A nanobody against a MarR-type helix-turn-helix protein

The target, an HTH marR-type domain-containing protein or possibly one domain of it: MTFDKTTSAGYLVNHMARLFAGALRDSVAELGLTPGTFPAMLELWAQDGLTQADLTRRLDIEQATMARTLARMQRDGLILRRPDPDDARRSLIYLTEHGRALHGPATDRAQQVNRRALAQLSPEERRAFINTAQRVIDALRPS

The starting binder, a 113-residue nanobody: DVQLQASGGGSVQAGGSLRLSCVASQNLSSFLIVGWYRQVPGSQRERVALIYKTLPNYAGSVEGRFTISRDNAKNSIYLQMNNLKPEDSAVYYCRAISRDGYWGQGTQVTVSS

Co-folded model of the target and the binder:
Amino acid sequence: MTFDKTTSAGYLVNHMARLFAGALRDSVAELGLTPGTFPAMLELWAQDGLTQADLTRRLDIEQATMARTLARMQRDGLILRRPDPDDARRSLIYLTEHGRALHGPATDRAQQVNRRALAQLSPEERRAFINTAQRVIDALRPS
Amino acid sequence: DVQLQASGGGSVQAGGSLRLSCVASQNLSSFLIVGWYRQVPGSQRERVALIYKTLPNYAGSVEGRFTISRDNAKNSIYLQMNNLKPEDSAVYYCRAISRDGYWGQGTQVTVSS
């Protein structure tokens, strides 16, 4: 059996993901955000009033992990919860004024990380990289 | 309950400078986020510059030209605007956020070419 990590997509993507997470952590730490909370914040900046199940489904994260992430975000004053008027067993998640105000600063910093990471690529290579990454993500998602 | 009084707007030719001031009615150090937004008629208010704790952050369109500062002793937030362009014309609003968010009244900035 010959497994070559230098040409393994899974190995390379996992290494790249660790480097991206580290760069993002450094970039947004002063805003009170982390690579763990940032994806959920991105979903809520785009659409408020989501449930935990909605976020879990959008982010492909386990329910228990999402619950811990949301609890941390609530403790940090980024979100609040309100009862779902259509289903008392669950809550709708909203950004606080604090959480909403971080949208610009946080996305500016994430964009700087992306620009640095892709700096050696031509515009055509950047588009191809993003497009290919999306296709791989789609292939790995269930259904 | 919290009042923010903005001032310093006016008319200036392109390339000029203005300094906006915003005085808070409460101790400014109690706010986690302070800063400035602006609005052109028919558009949403957009971020210009914010300070999160001590960290300033600027919209890309103003970076390098505008400087935000705060003076907790004077309960004041400042925006120094240099090299002004016609597209900087807007009503400027100061903002302060802790648990709740507060807006100042607007001050008009008009930059003529």
């Amino acid at each position: 059996m010959t497994f070559d990590k230098t040409t393994s997509a899974g190995y390379l993507v996992n290494h790249m993901a660790r480097l991206f997470a580290g760069a993002l952590r450094d970039s947004v730490a002063e805003l009170g955000l982390t690579p763990g909370t940032f994806p959920a914040m991105l979903e809520l900046w785009a659409q408020d009033g989501l449930t935990q199940a909605d976020l879990t489904r959008r982010l492909d994260i386990e329910q228990a992990t999402m619950a811990r992430t949301l609890a941390r975000m609530q403790r940090d004053g980024l979100i609040l919860r309100r009862p779902d008027p259509d289903d008392a067993r669950r809550s709708l998640i909203y950004l606080t004024e604090h959480g909403r105000a971080l949208h610009g600063p946080a996305t500016d910093r994430a964009q700087q990380v992306n620009r640095r990471a892709l700096a050696q690529l031509s515009p055509e290579e950047r588009r191809a990289f993003i497009n290919t990454a999306q296709r791989v993500i789609d292939a790995l998602r269930p259904s | 309950d919290v009042q923010l009084q903005a001032s310093g707007g006016g008319s200036v030719q392109a390339g000029g400078s203005l300094r906006l001031s915003c005085v808070a009615s409460q101790n400014l150090s109690s706010f986690l986020i302070v800063g400035w937004y602006r609005q052109v008629p028919g558009s949403q208010r957009e971020r210009v510059a914010l300070i999160y704790k001590t960290l300033p952050n600027y919209a890309g369109s103003v970076e390098g030209r505008f400087t935000i500062s705060r003076d907790n002793a004077k309960n004041s937030i400042y925006l120094q605007m240099n090299n002004l362009k016609p597209e900087d014309s807007a009503v400027y609003y100061c903002r302060a956020i802790s648990r709740d968010g507060y807006w100042g009244q607007g001050t008009q900035v008009t930059v003529s070419s």

The site was largely helical, taking in target Glu30 and Leu31 and the stretch from Glu97 to Arg109. Binder Tyr52, in CDR2, lay against target Glu30, Leu31 and Leu102 and hydrogen-bonded to the Leu31 backbone. Nearby, binder Leu55 touched target Glu30, while binder Leu50 and Asn57 met target Pro105. The nanobody's framework Arg47 rested on target Gly104 and Pro105 and formed a salt bridge with Asp108. From CDR1, Leu32 reached target His98, and from CDR3, Arg95 and Ile97 engaged target Glu97.

Residues are numbered sequentially along each chain, with no antibody numbering scheme, and every swap was in the binder. All structures and outcomes here were computed from models of the interface, and none was measured. Each candidate was built from, and compared with, the best design so far, called the working design.

1. I97M, in CDR3, was predicted to weaken binding greatly. Binder Ile97 had rested against target Glu97, but with methionine the model could not place the nanobody reliably. Both residues are hydrophobic, so the trouble may have been the longer reach of methionine.

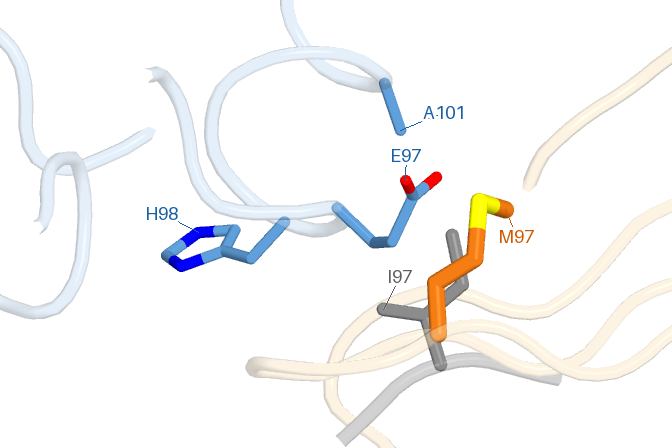
The I97M swap near target Glu97, His98 and Ala101, with the old side chain in gray, the new one in orange and target residues in blue. Dashes in these pictures mark polar contacts in a single prediction; only those that persist from model to model count as bonds in the text.

2. With Y52N, in CDR2, predicted binding was far weaker. The tyrosine had spanned target Glu30, Leu31 and Leu102, and no dependable arrangement emerged without it. Asparagine can form hydrogen bonds, but it probably lacked the reach and broad ring needed to cover two leucines.

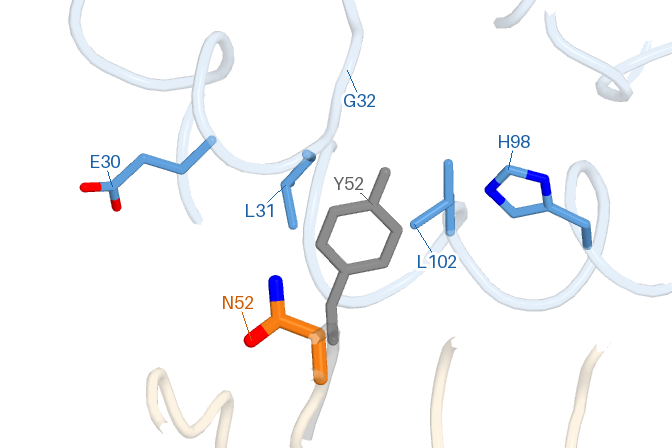
Y52N laid onto the earlier design's pose, beside target Glu30, Leu31 and Leu102.

3. The I97K candidate was much less likely to bind, by the model. A lysine next to target Glu97 might have added a salt bridge, yet the isoleucine's contact gave way to an uncertain pose. As with methionine, a longer side chain may have fitted poorly, whatever its charge.

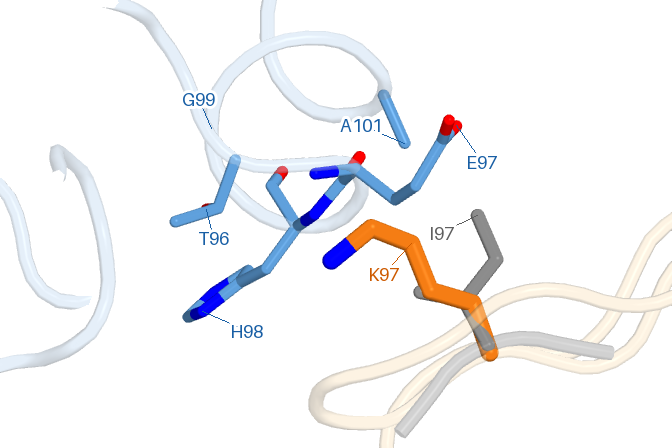
I97K laid onto the earlier design's pose, near target Glu97, His98 and Ala101.

4. When N57F in CDR2 was combined with G101I in CDR3, the modelled interaction got much weaker. Binder Asn57 had lain against target Pro105, and binder Gly101 had only grazed target Glu97. Both swaps added hydrophobic bulk, but the complex was too uncertain to show which one mattered.

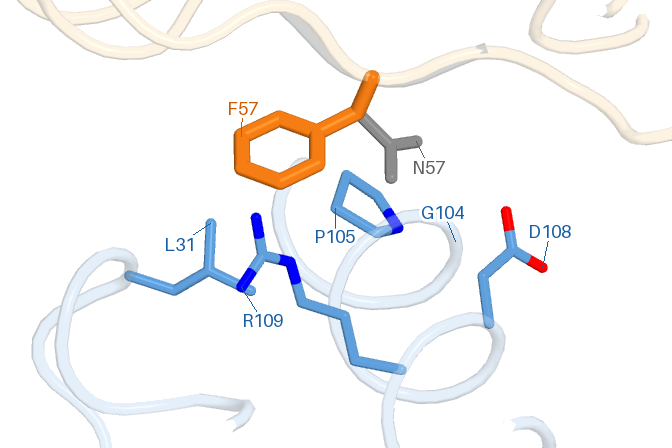
N57F laid onto the earlier design's pose, near target Pro105, Asp108 and Arg109.

5. R99S, in CDR3, made predicted binding weaker. Binder Arg99 had only brushed target Glu97, and the serine kept no consistent contact. So small a change in contacts explained little, although losing a positive charge near a glutamate may have contributed.

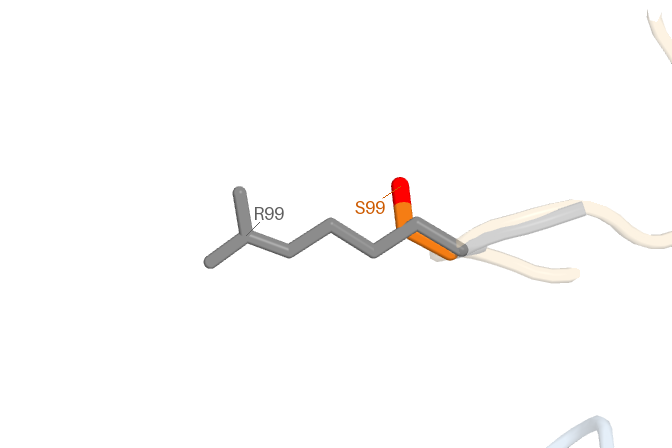
The R99S swap, with no target residue close enough to be drawn.

6. L32I, in CDR1, was predicted to strengthen binding. Isoleucine kept the leucine's contact with target His98, and binder Ile97 now touched that histidine too. The two isomers differ in where they branch, so a small change of shape may have seated the neighbouring loops better. This candidate became the working design.

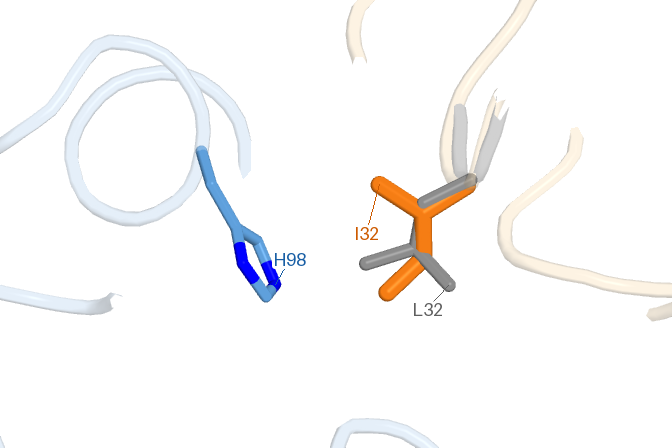
The L32I swap beside target His98.

7. G101S left the nanobody far less likely to bind, by the model. Binder Gly101 had scarcely met target Glu97, yet serine there left the nanobody without a clear placement. The contacts did not explain this. Glycine permits tight spacing and unusual backbone angles, and CDR3 may have needed either, which would also fit the earlier pair containing G101I.

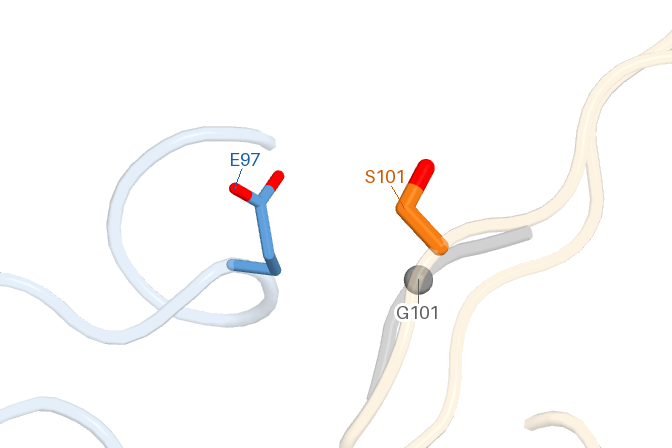
The G101S swap near target Glu97.

8. Together, I32Y and N57Y were predicted to weaken binding sharply. Binder Ile32 had contacted target His98 and binder Asn57 target Pro105, but with two tyrosines no trustworthy pose was found. Aromatic rings can stack on histidine and proline, though here one or both may have been too large.

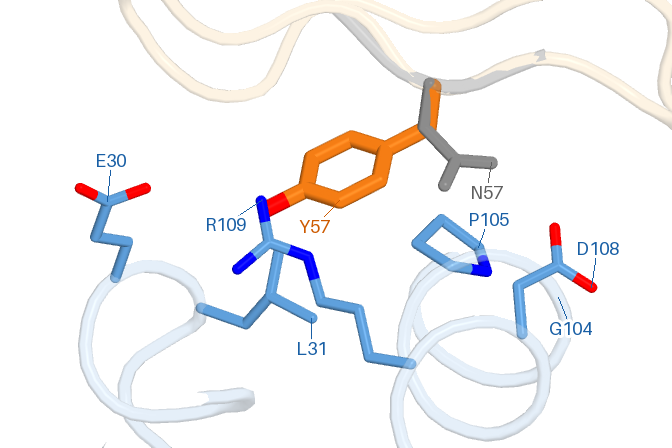
N57Y laid onto the earlier design's pose, near target Pro105, Asp108 and Arg109.

9. With R95K and I97S, both in CDR3, the modelled interaction got stronger. Lysine preserved the salt bridge to target Glu97, while serine still touched that glutamate but gave up the contact with target His98. Elsewhere, binder Ile33 gained contacts with target Ala101 and Leu102, and binder Ser98 formed a backbone-to-backbone hydrogen bond with target Glu97. Smaller side chains may have let the loops settle closer, though neither swap was tested alone. Both joined L32I in the working design.

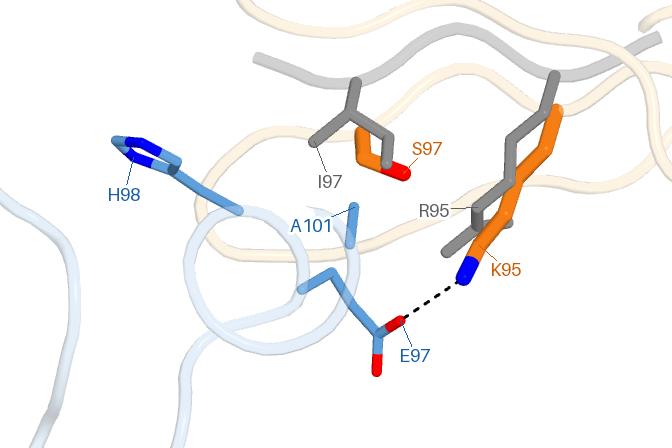
The I97S and R95K swaps near target Glu97, His98 and Ala101.

10. Predicted binding was weaker after L55F, in CDR2. Phenylalanine lay against target Glu30, as leucine had, but binder Tyr52 picked up target Gly32 and lost target Leu102. The larger ring may have nudged the tyrosine off a useful hydrophobic partner.

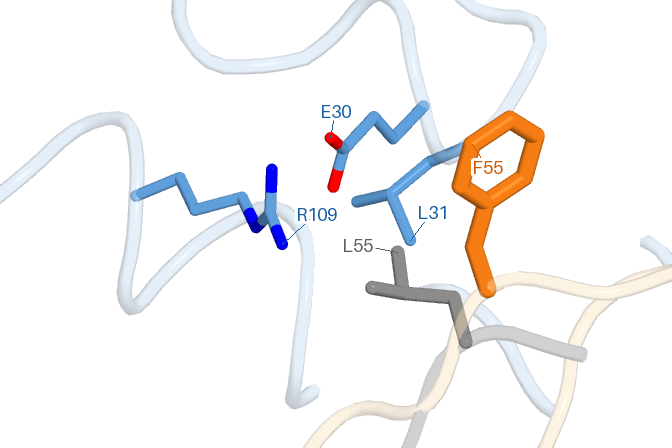
The L55F swap near target Glu30, Leu31 and Arg109.

11. S97H was predicted to weaken binding by a wide margin. Binder Ser97 had sat against target Glu97, whereas the histidine variant had no well-defined position on the target. Histidine is polar like serine but much larger, which again suggested limited room.

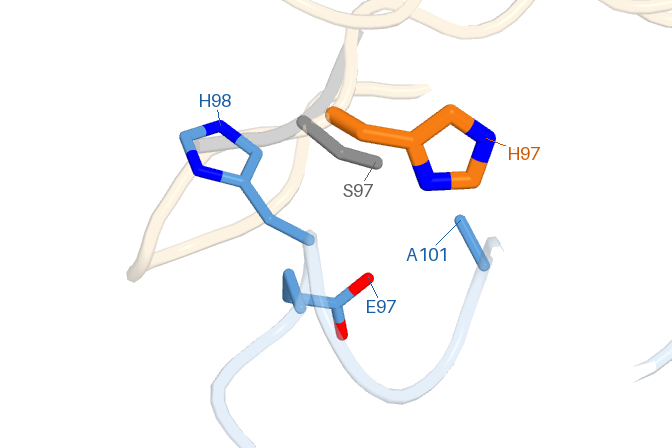
The S97H swap near target Glu97, His98 and Ala101.

12. The R99I candidate was less likely to bind, by the model. In the working design, binder Arg99 now reached target Leu80, on a strand, and its backbone hydrogen-bonded to that of target Glu97. Isoleucine kept the hydrogen bond but touched target Thr96 in place of Leu80. Since serine had also fallen short, arginine's length or charge probably mattered.

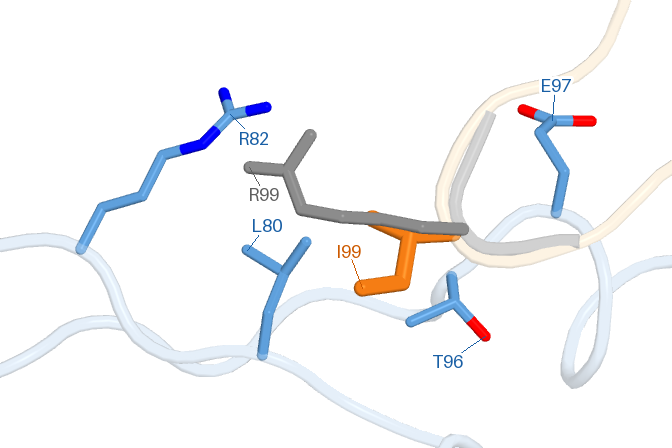
The R99I swap among target Leu80, Arg82, Thr96 and Glu97.

13. I32Y and N57Y, now in the design carrying Lys95 and Ser97, made the modelled interaction far weaker. Their predecessors had contacted target His98 and Pro105 respectively, and once more the tyrosines yielded no reliable complex. The changes in CDR3 had apparently not made this pair any easier to accommodate.

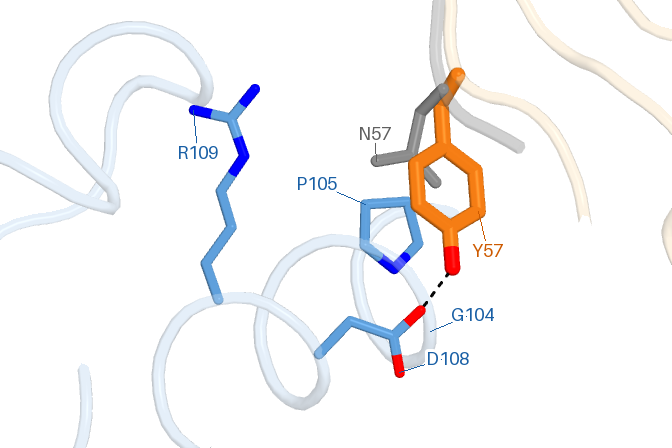
The N57Y swap near target Gly104, Pro105, Asp108 and Arg109.

14. S97K gave much weaker predicted binding. The serine's contact with target Glu97 was replaced by an unresolved pose. Lysine at this binder position had now fared badly in two backgrounds, suggesting that fit counted for more than opposite charge.

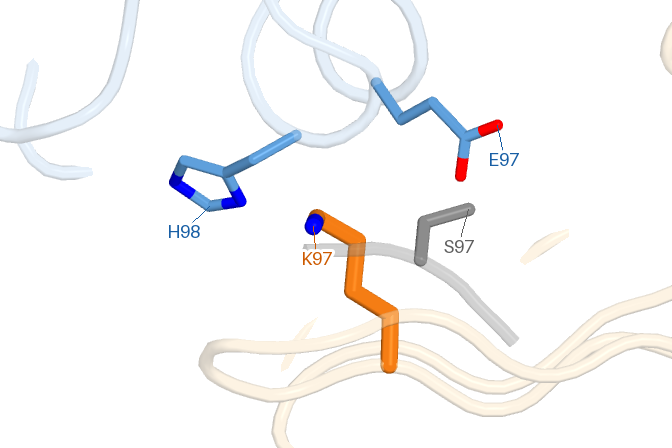
The S97K swap near target Glu97 and His98.

15. The CDR2 pair L50I and Y52T was far less likely to bind, by the model. Binder Leu50 had rested on target Pro105, and binder Tyr52 had by now added target His98 to its partners. The variant could not be positioned with confidence. Losing the ring was a plausible cause, given Y52N, but the effect of L50I could not be separated.

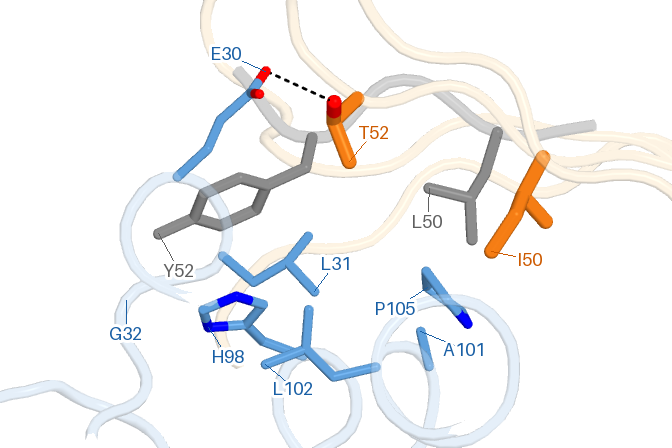
Y52T and L50I near target Glu30, Leu31, His98, Leu102 and Pro105.

The best design overall was candidate 9, carrying L32I, R95K and I97S. Its predicted binding was far stronger than that of the starting nanobody, although confidence in the modelled interface was only moderate.

The final sequence: DVQLQASGGGSVQAGGSLRLSCVASQNLSSFIIVGWYRQVPGSQRERVALIYKTLPNYAGSVEGRFTISRDNAKNSIYLQMNNLKPEDSAVYYCKASSRDGYWGQGTQVTVSS

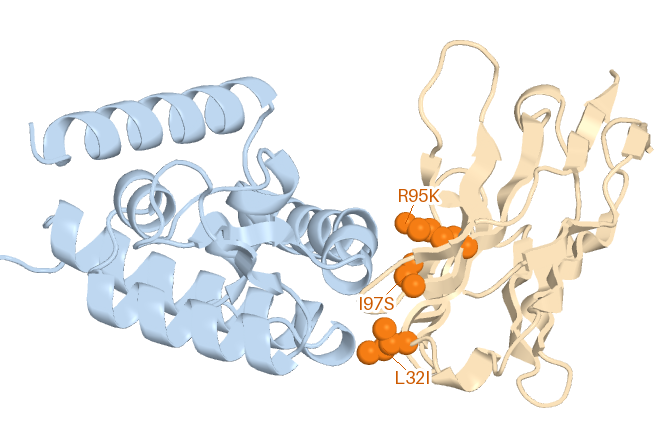
The whole final complex, with the target in pale blue, the binder in pale orange and the side chains that differ from the start as orange spheres.

For this target, the predictions favored a tyrosine at binder position 52, covering target Glu30, Leu31, His98 and Leu102 and hydrogen-bonding to the Leu31 backbone. They favored isoleucine at binder 32, against target His98, and leucine over phenylalanine at binder 55. Binder Ile33, Arg47 and Leu50 supplied hydrophobic contacts and the salt bridge to target Asp108, though none was varied alone.

Around target Glu97, the preferred CDR3 combined a positive Lys95 with a small Ser97, backbone hydrogen bonds from Ser98 and Arg99, and an unchanged Gly101. The predictions argued against methionine, lysine or histidine at binder 97, against shortening binder Tyr52 or Arg99, and against replacing binder Gly101. Aromatic rings at binder 32 and 57 also looked unpromising, but they were only ever tried as part of a pair of swaps.